# Shaping a minibinder for an LTD domain-containing protein

The target is an LTD domain-containing protein from Halobacteriales.

Target sequence: MTVARLDAEDEVVVLRNAGGRPLDLDGYAVDFDDGQQYTFSRYVLNPGETVTLYTGRGDDAGAERYAGFFYPVINDAGDTVLVEDPSGRIVVAHQASAGTTTADG

Starting binder: SRRRRMYEEKAALLRARRAAGVELTPETVAEFFKEQMDRDPGKSGKDVTVESLADAYEDAAEGRPSPATAASFPSPNLYRKLYDSFAAVIRLLQ

All structures and binding effects described here are computed predictions, not measurements.

## The binder's first two helices

Q: What do Arg3Trp and Leu13Ile do together? Binder Arg3 forms salt bridges with target Glu11 and Asp76, while Leu13 grazes target Phe70.

A: Predicted binding is weaker, so the starting design remains the running best. The mutant cannot be placed reliably, but losing a positive charge beside two acids is a plausible cause.

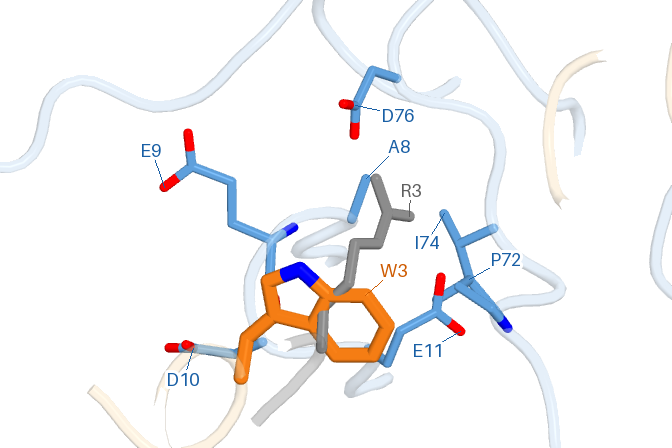
Arg3Trp near target Glu11 and Asp76, with the old side chain gray, the new one orange and target residues blue. Dashes in these pictures mark polar contacts in a single prediction; the text follows the consensus of the predictions, so the two can differ.

Q: What about Arg2Phe with Arg3His? Binder Arg2 lies against target Asp10 and Tyr54, next to Arg3 and its salt bridges.

A: This mutant comes out behind in the prediction. Its position on the target is uncertain, though removing two arginines probably suits this acidic patch poorly.

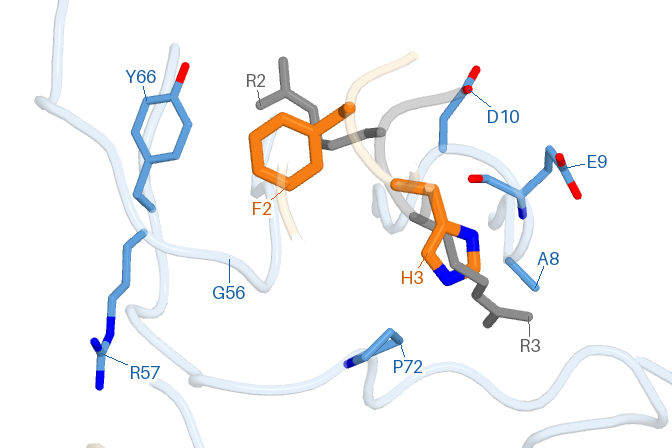
Arg2Phe and Arg3His near target Glu9, Asp10 and Pro72.

Q: How do Lys10Leu, Phe33Trp and Lys43Phe fare? Binder Lys10 and Phe33 touch target Phe70, the lysine also hydrogen-bonding to its backbone. Lys43 has no steady partner.

A: Predicted binding is stronger, and this becomes the running best. Leu10 and Trp33 both contact target Phe70 and Tyr71, while Phe43 meets target Gln36. Covering the aromatic pair with nonpolar groups may help, though no substitution can be credited alone.

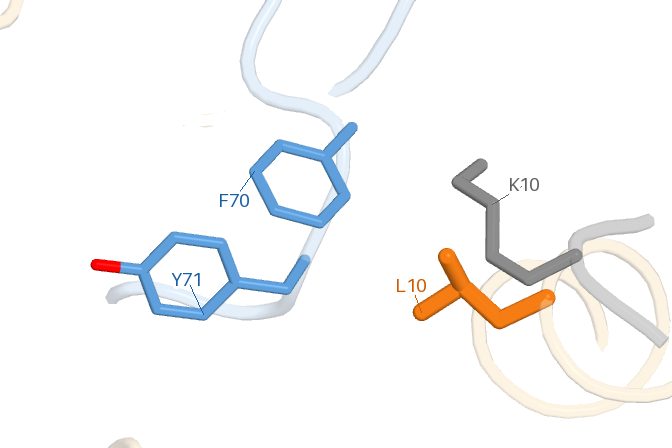
Lys10Leu beside target Phe70 and Tyr71.

## The target's acidic patches

Q: What follows from Arg2Tyr and Asn77Lys? Binder Arg2 touches target Asp10 and Tyr54, and Asn77 hydrogen-bonds to target Asp33, Asp34 and Asn75.

A: The pair is predicted to be harmful and is dropped. Tyr2 spreads over more of the target, and Lys77 forms a salt bridge with target Asp33. These gains may not repay the loss of arginine's charge and asparagine's hydrogen bonds.

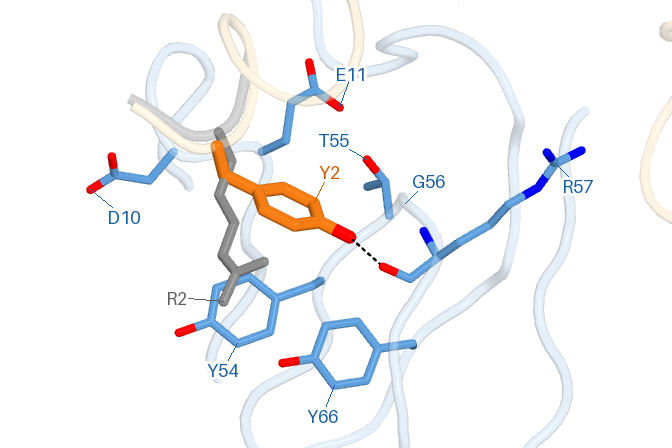
Arg2Tyr among target Asp10, Tyr54 and Tyr66.

Q: And Asn77Asp with Ser85Leu? Binder Asn77 holds those same hydrogen bonds, while Ser85 only brushes target Tyr71 and Pro72.

A: Predicted binding is far weaker. No trustworthy arrangement emerges, but Asp77 would plausibly be repelled by target Asp33 and Asp34.

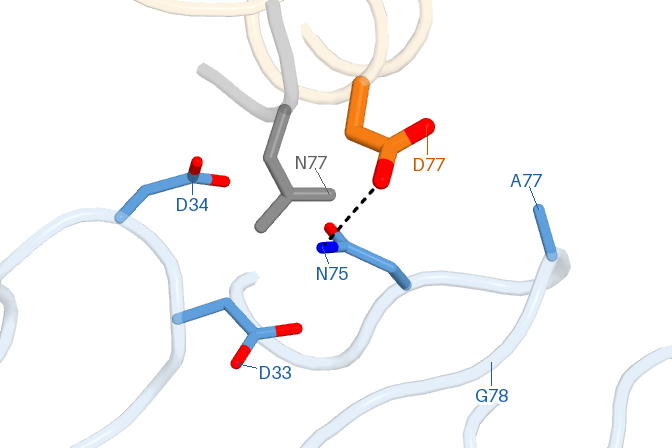
Asn77Asp near target Asp33, Asp34 and Asn75.

Q: What happens with Ser1Lys and Arg3Ile? Binder Ser1 touches target Glu9, and Arg3 pairs with target Glu11 and Asp76.

A: The modelled interface deteriorates. Lys1 hardly reaches the target. Ile3 keeps a backbone hydrogen bond to target Glu9 but cannot form the salt bridges, again suggesting that arginine matters here.

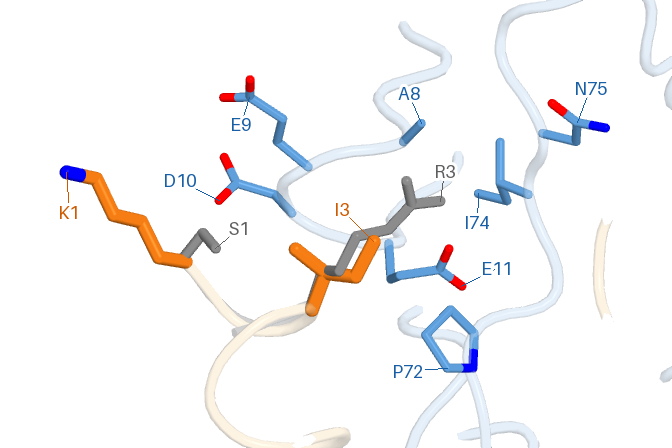
Ser1Lys and Arg3Ile near target Glu9, Glu11 and Pro72.

Q: How do Met6Lys, Lys46Val and Ser85Glu combine? Binder Met6 nestles among target Glu11, Gly56, Tyr71 and Pro72. Ser85 skims the last two, and Lys46 makes no lasting contact.

A: They come out behind in the prediction. Val46 meets target Gly35 and Gln36, Glu85 lies against target Tyr71, and Lys6 approaches target Arg57. That meeting of like charges, or placing charges against rings, may be responsible.

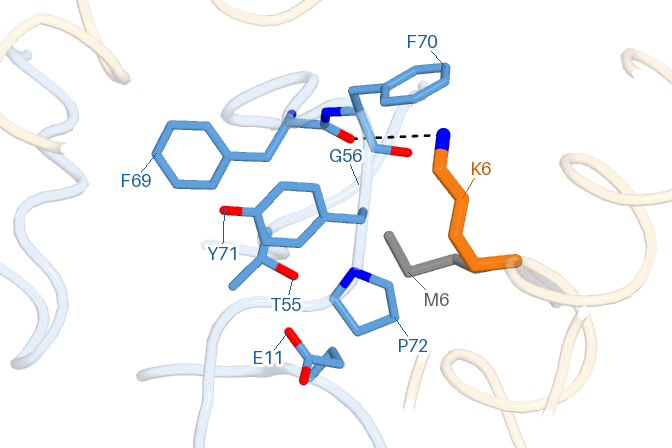
Met6Lys near target Glu11, Phe70, Tyr71 and Pro72.

Q: What of Arg2His and Asn77Gln? Binder Arg2 rests on target Asp10 and Tyr54, and Asn77 bonds to target Asp33, Asp34 and Asn75.

A: Weaker binding is predicted. His2 keeps both neighbours, but Gln77 loses the hydrogen bonds, and binder Lys81 loses its salt bridge to target Asp34. Glutamine may be too long for this site.

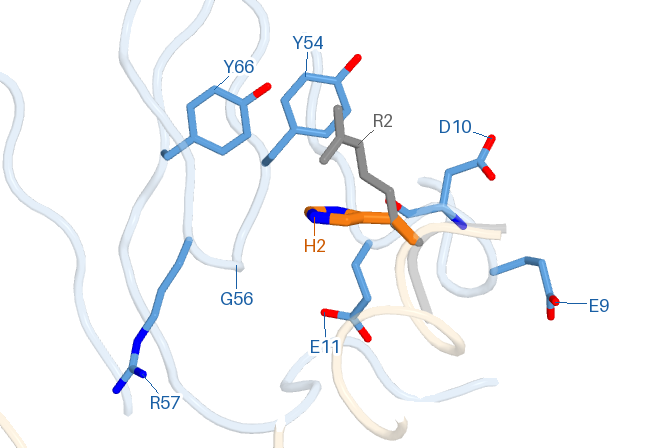
Arg2His beside target Asp10 and Tyr54.

## Around the target's aromatic loop

Q: What is the effect of Met6Ile, Met37Phe and Ser75Ala? Binder Met6 touches target Glu11, Gly56, Tyr71 and Pro72, Met37 touches target Phe70, and Ser75 hydrogen-bonds to target Asp34.

A: The set is predicted to be harmful. Phe37 adds contact with target Tyr71, but Ile6 retains only Tyr71 and Pro72, and Ala75 loses the hydrogen bond. Shorter reach and a missing hydroxyl are plausible causes.

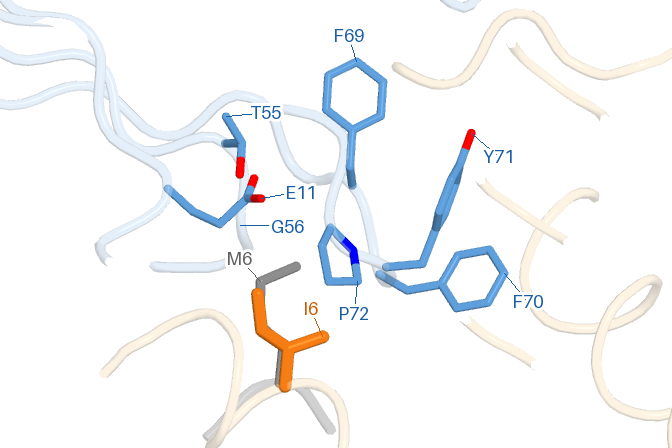
Met6Ile near target Glu11, Gly56, Tyr71 and Pro72.

Q: What do Gln36Glu and Lys46Val bring? Binder Gln36 leans on target Phe70, while Lys46 has no regular partner.

A: Predicted binding is far stronger, and both join the running best. Glu36 keeps its contact and adds a salt bridge to target Arg57, while Val46 settles against target Gly35 and Gln36. The charge pairing is a likely contributor, but neither substitution is tested alone.

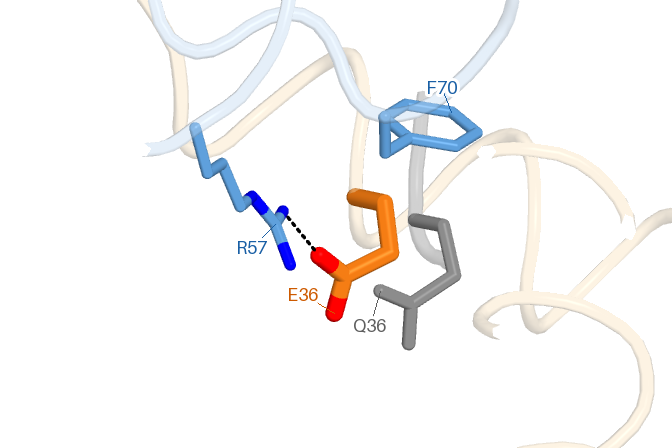
Gln36Glu beside target Arg57 and Phe70.

Q: How about Met37Phe, Asp40Tyr and Gly45Tyr? Binder Met37 contacts target Phe70, Asp40 grazes target Gly68 and Phe69, and Gly45 grazes target Asp34 and Gly35.

A: The modelled interface deteriorates sharply. Phe37 reaches target Tyr71, but neither new tyrosine makes much contact, and binder Val46 loses target Gly35. The contacts hardly explain so large an effect, though bulky rings might distort the binder's loop.

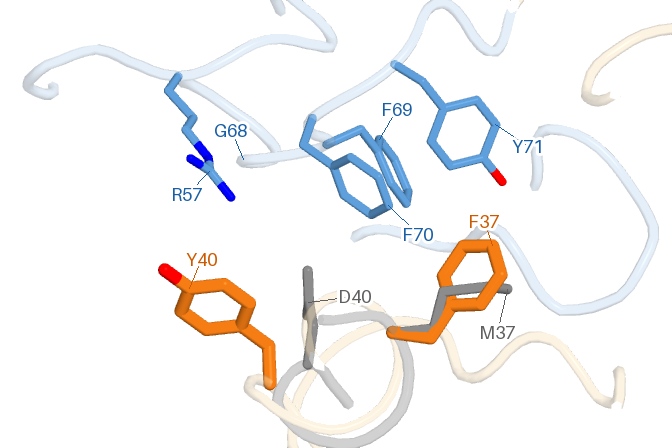
Met37Phe and Asp40Tyr near target Arg57, Phe70 and Tyr71.

Q: What changes with Tyr7Leu and Ser85Ile? Binder Tyr7 sits against target Pro72, and Ser85 lightly touches target Tyr71 and Pro72.

A: This mutant comes out ahead in the prediction and becomes the running best. Leu7 holds the proline contact, while Ile85 packs against both target rings. Fuller nonpolar coverage probably helps, although the two effects cannot be separated.

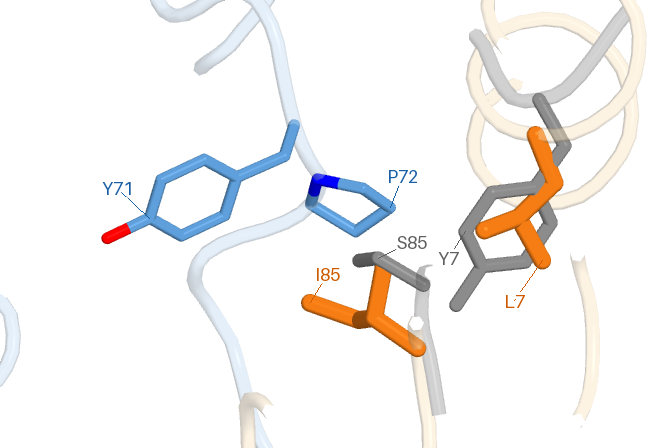
Tyr7Leu and Ser85Ile beside target Tyr71 and Pro72.

## Where polar and aromatic contacts meet

Q: How do Arg2Lys, Leu10Glu and Asn77Tyr perform? Binder Arg2 touches target Asp10 and Tyr54, Leu10 covers target Phe70 and Tyr71, and Asn77 now bonds to target Asp33, Asn75 and Asp79.

A: Predicted binding weakens. Lys2 packs as arginine does, but Glu10 nearly leaves the rings and Tyr77 loses the hydrogen bonds. An acid probably suits the aromatic surface poorly, as a bulky ring does the polar site.

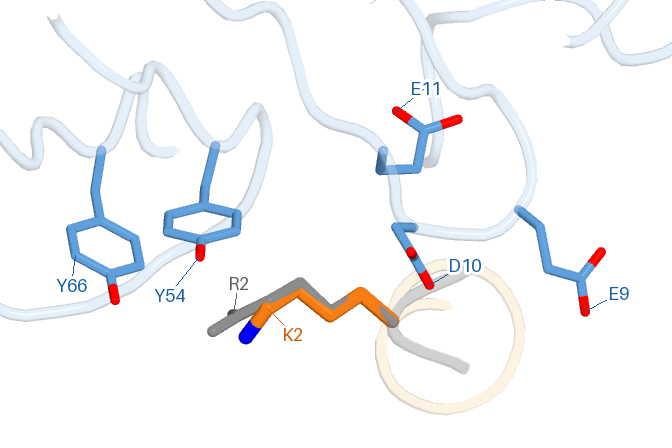
Arg2Lys near target Glu9, Asp10 and Tyr54.

Q: What results from Trp33Met, Lys81Arg and Ile85Phe? Binder Trp33 covers target Phe70 and Tyr71, and Ile85 covers target Tyr71 and Pro72. Lys81 bonds to the backbone of target Phe32 and Val73 and pairs with target Asp79.

A: The mutant falls far behind in the prediction. Phe85 keeps the same partners, but Met33 loses target Tyr71, and Arg81 trades lysine's bonds for ones to target Asp34 and Gln36. Keeping the charge may not be enough when the shape changes.

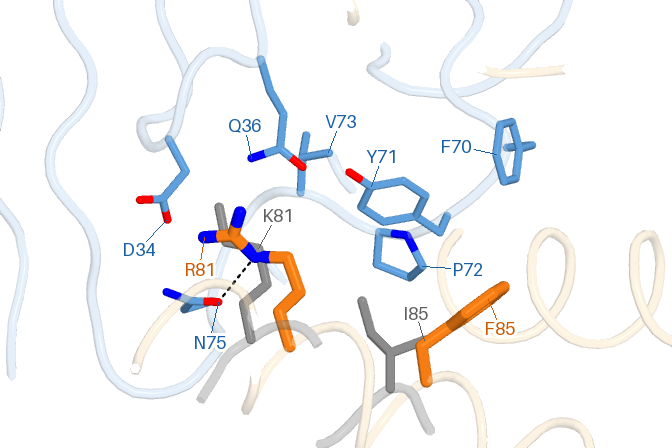
Lys81Arg and Ile85Phe near target Asp34, Tyr71, Pro72 and Val73.

Q: And Trp33Leu with Val46Arg? Binder Trp33 spans target Phe70 and Tyr71, while Val46 rests on target Gly35 and Gln36.

A: These are predicted to be very harmful. Arg46 exchanges valine's packing for a salt bridge to target Asp34, and binder residues 10, 33 and 82 all lose target Tyr71. Uncovering that ring may cost more than the salt bridge returns.

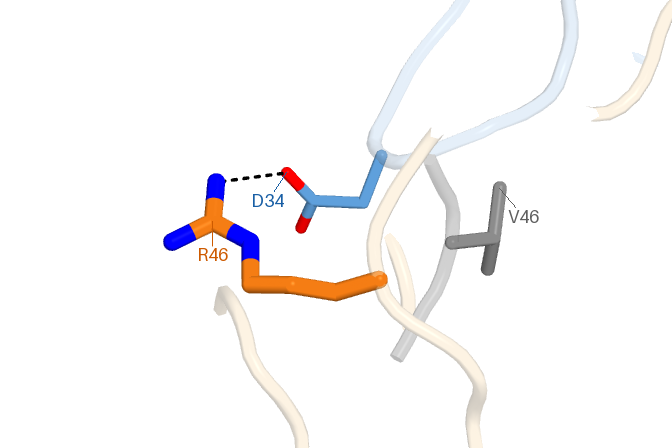
Val46Arg beside target Asp34, with the old binder laid onto the new pose.

Q: What do Leu7Tyr, Glu36Ile and Ser75Lys do? Binder Leu7 touches target Pro72, Glu36 pairs with target Arg57, and Ser75 hydrogen-bonds to target Asp34.

A: Much weaker binding is predicted, so the running best stands. Tyr7 keeps the proline contact, Ile36 touches target Phe70 and Tyr71, and Lys75 lies against target Asp34 and Gly35. The lost salt bridge and hydrogen bond are likely contributors.

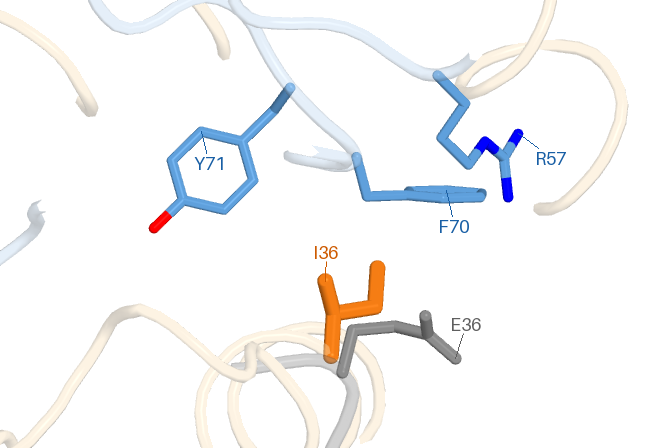
Glu36Ile near target Arg57, Phe70 and Tyr71.

## The whole interface

The overall best design carries Tyr7Leu, Lys10Leu, Phe33Trp, Gln36Glu, Lys43Phe, Lys46Val and Ser85Ile. Its modelled interface is confident, and its predicted binding is far stronger than the starting design's.

Final binder: SRRRRMLEELAALLRARRAAGVELTPETVAEFWKEEMDRDPGFSGVDVTVESLADAYEDAAEGRPSPATAASFPSPNLYRKLYDIFAAVIRLLQ

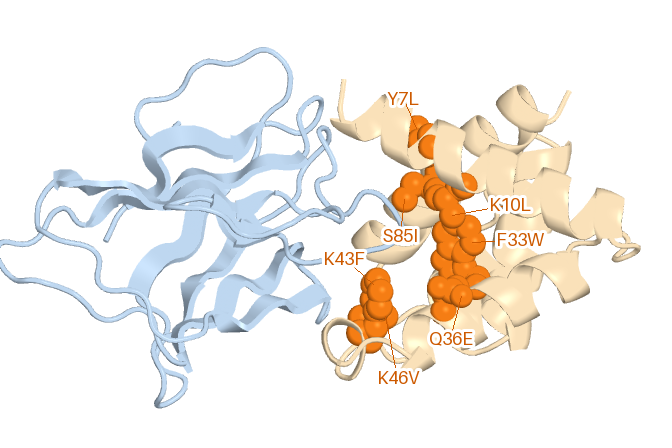
The final complex, with the target pale blue, the binder pale orange and substituted side chains as orange spheres.

The predictions favor nonpolar cover for target Phe70, Tyr71 and Pro72, supplied by binder Met6, Leu7, Leu10, Trp33, Met37, Phe43, Leu82 and Ile85, with Val46 against the nearby target Gly35 and Gln36.

Around that core, they favor matched charges: binder Arg3 with target Glu11, binder Glu36 with target Arg57, and binder Lys81 with target Asp79. They also favor keeping binder Arg2 beside target Asp10, and the small polar Ser75 and Asn77 facing the target's aspartates.

Because substitutions come in groups, individual warnings are tentative. The predictions argue against replacing binder Arg3 or Asn77, putting charges at positions 6 or 10, shrinking Trp33, or adding aromatic bulk at positions 37, 40 and 45.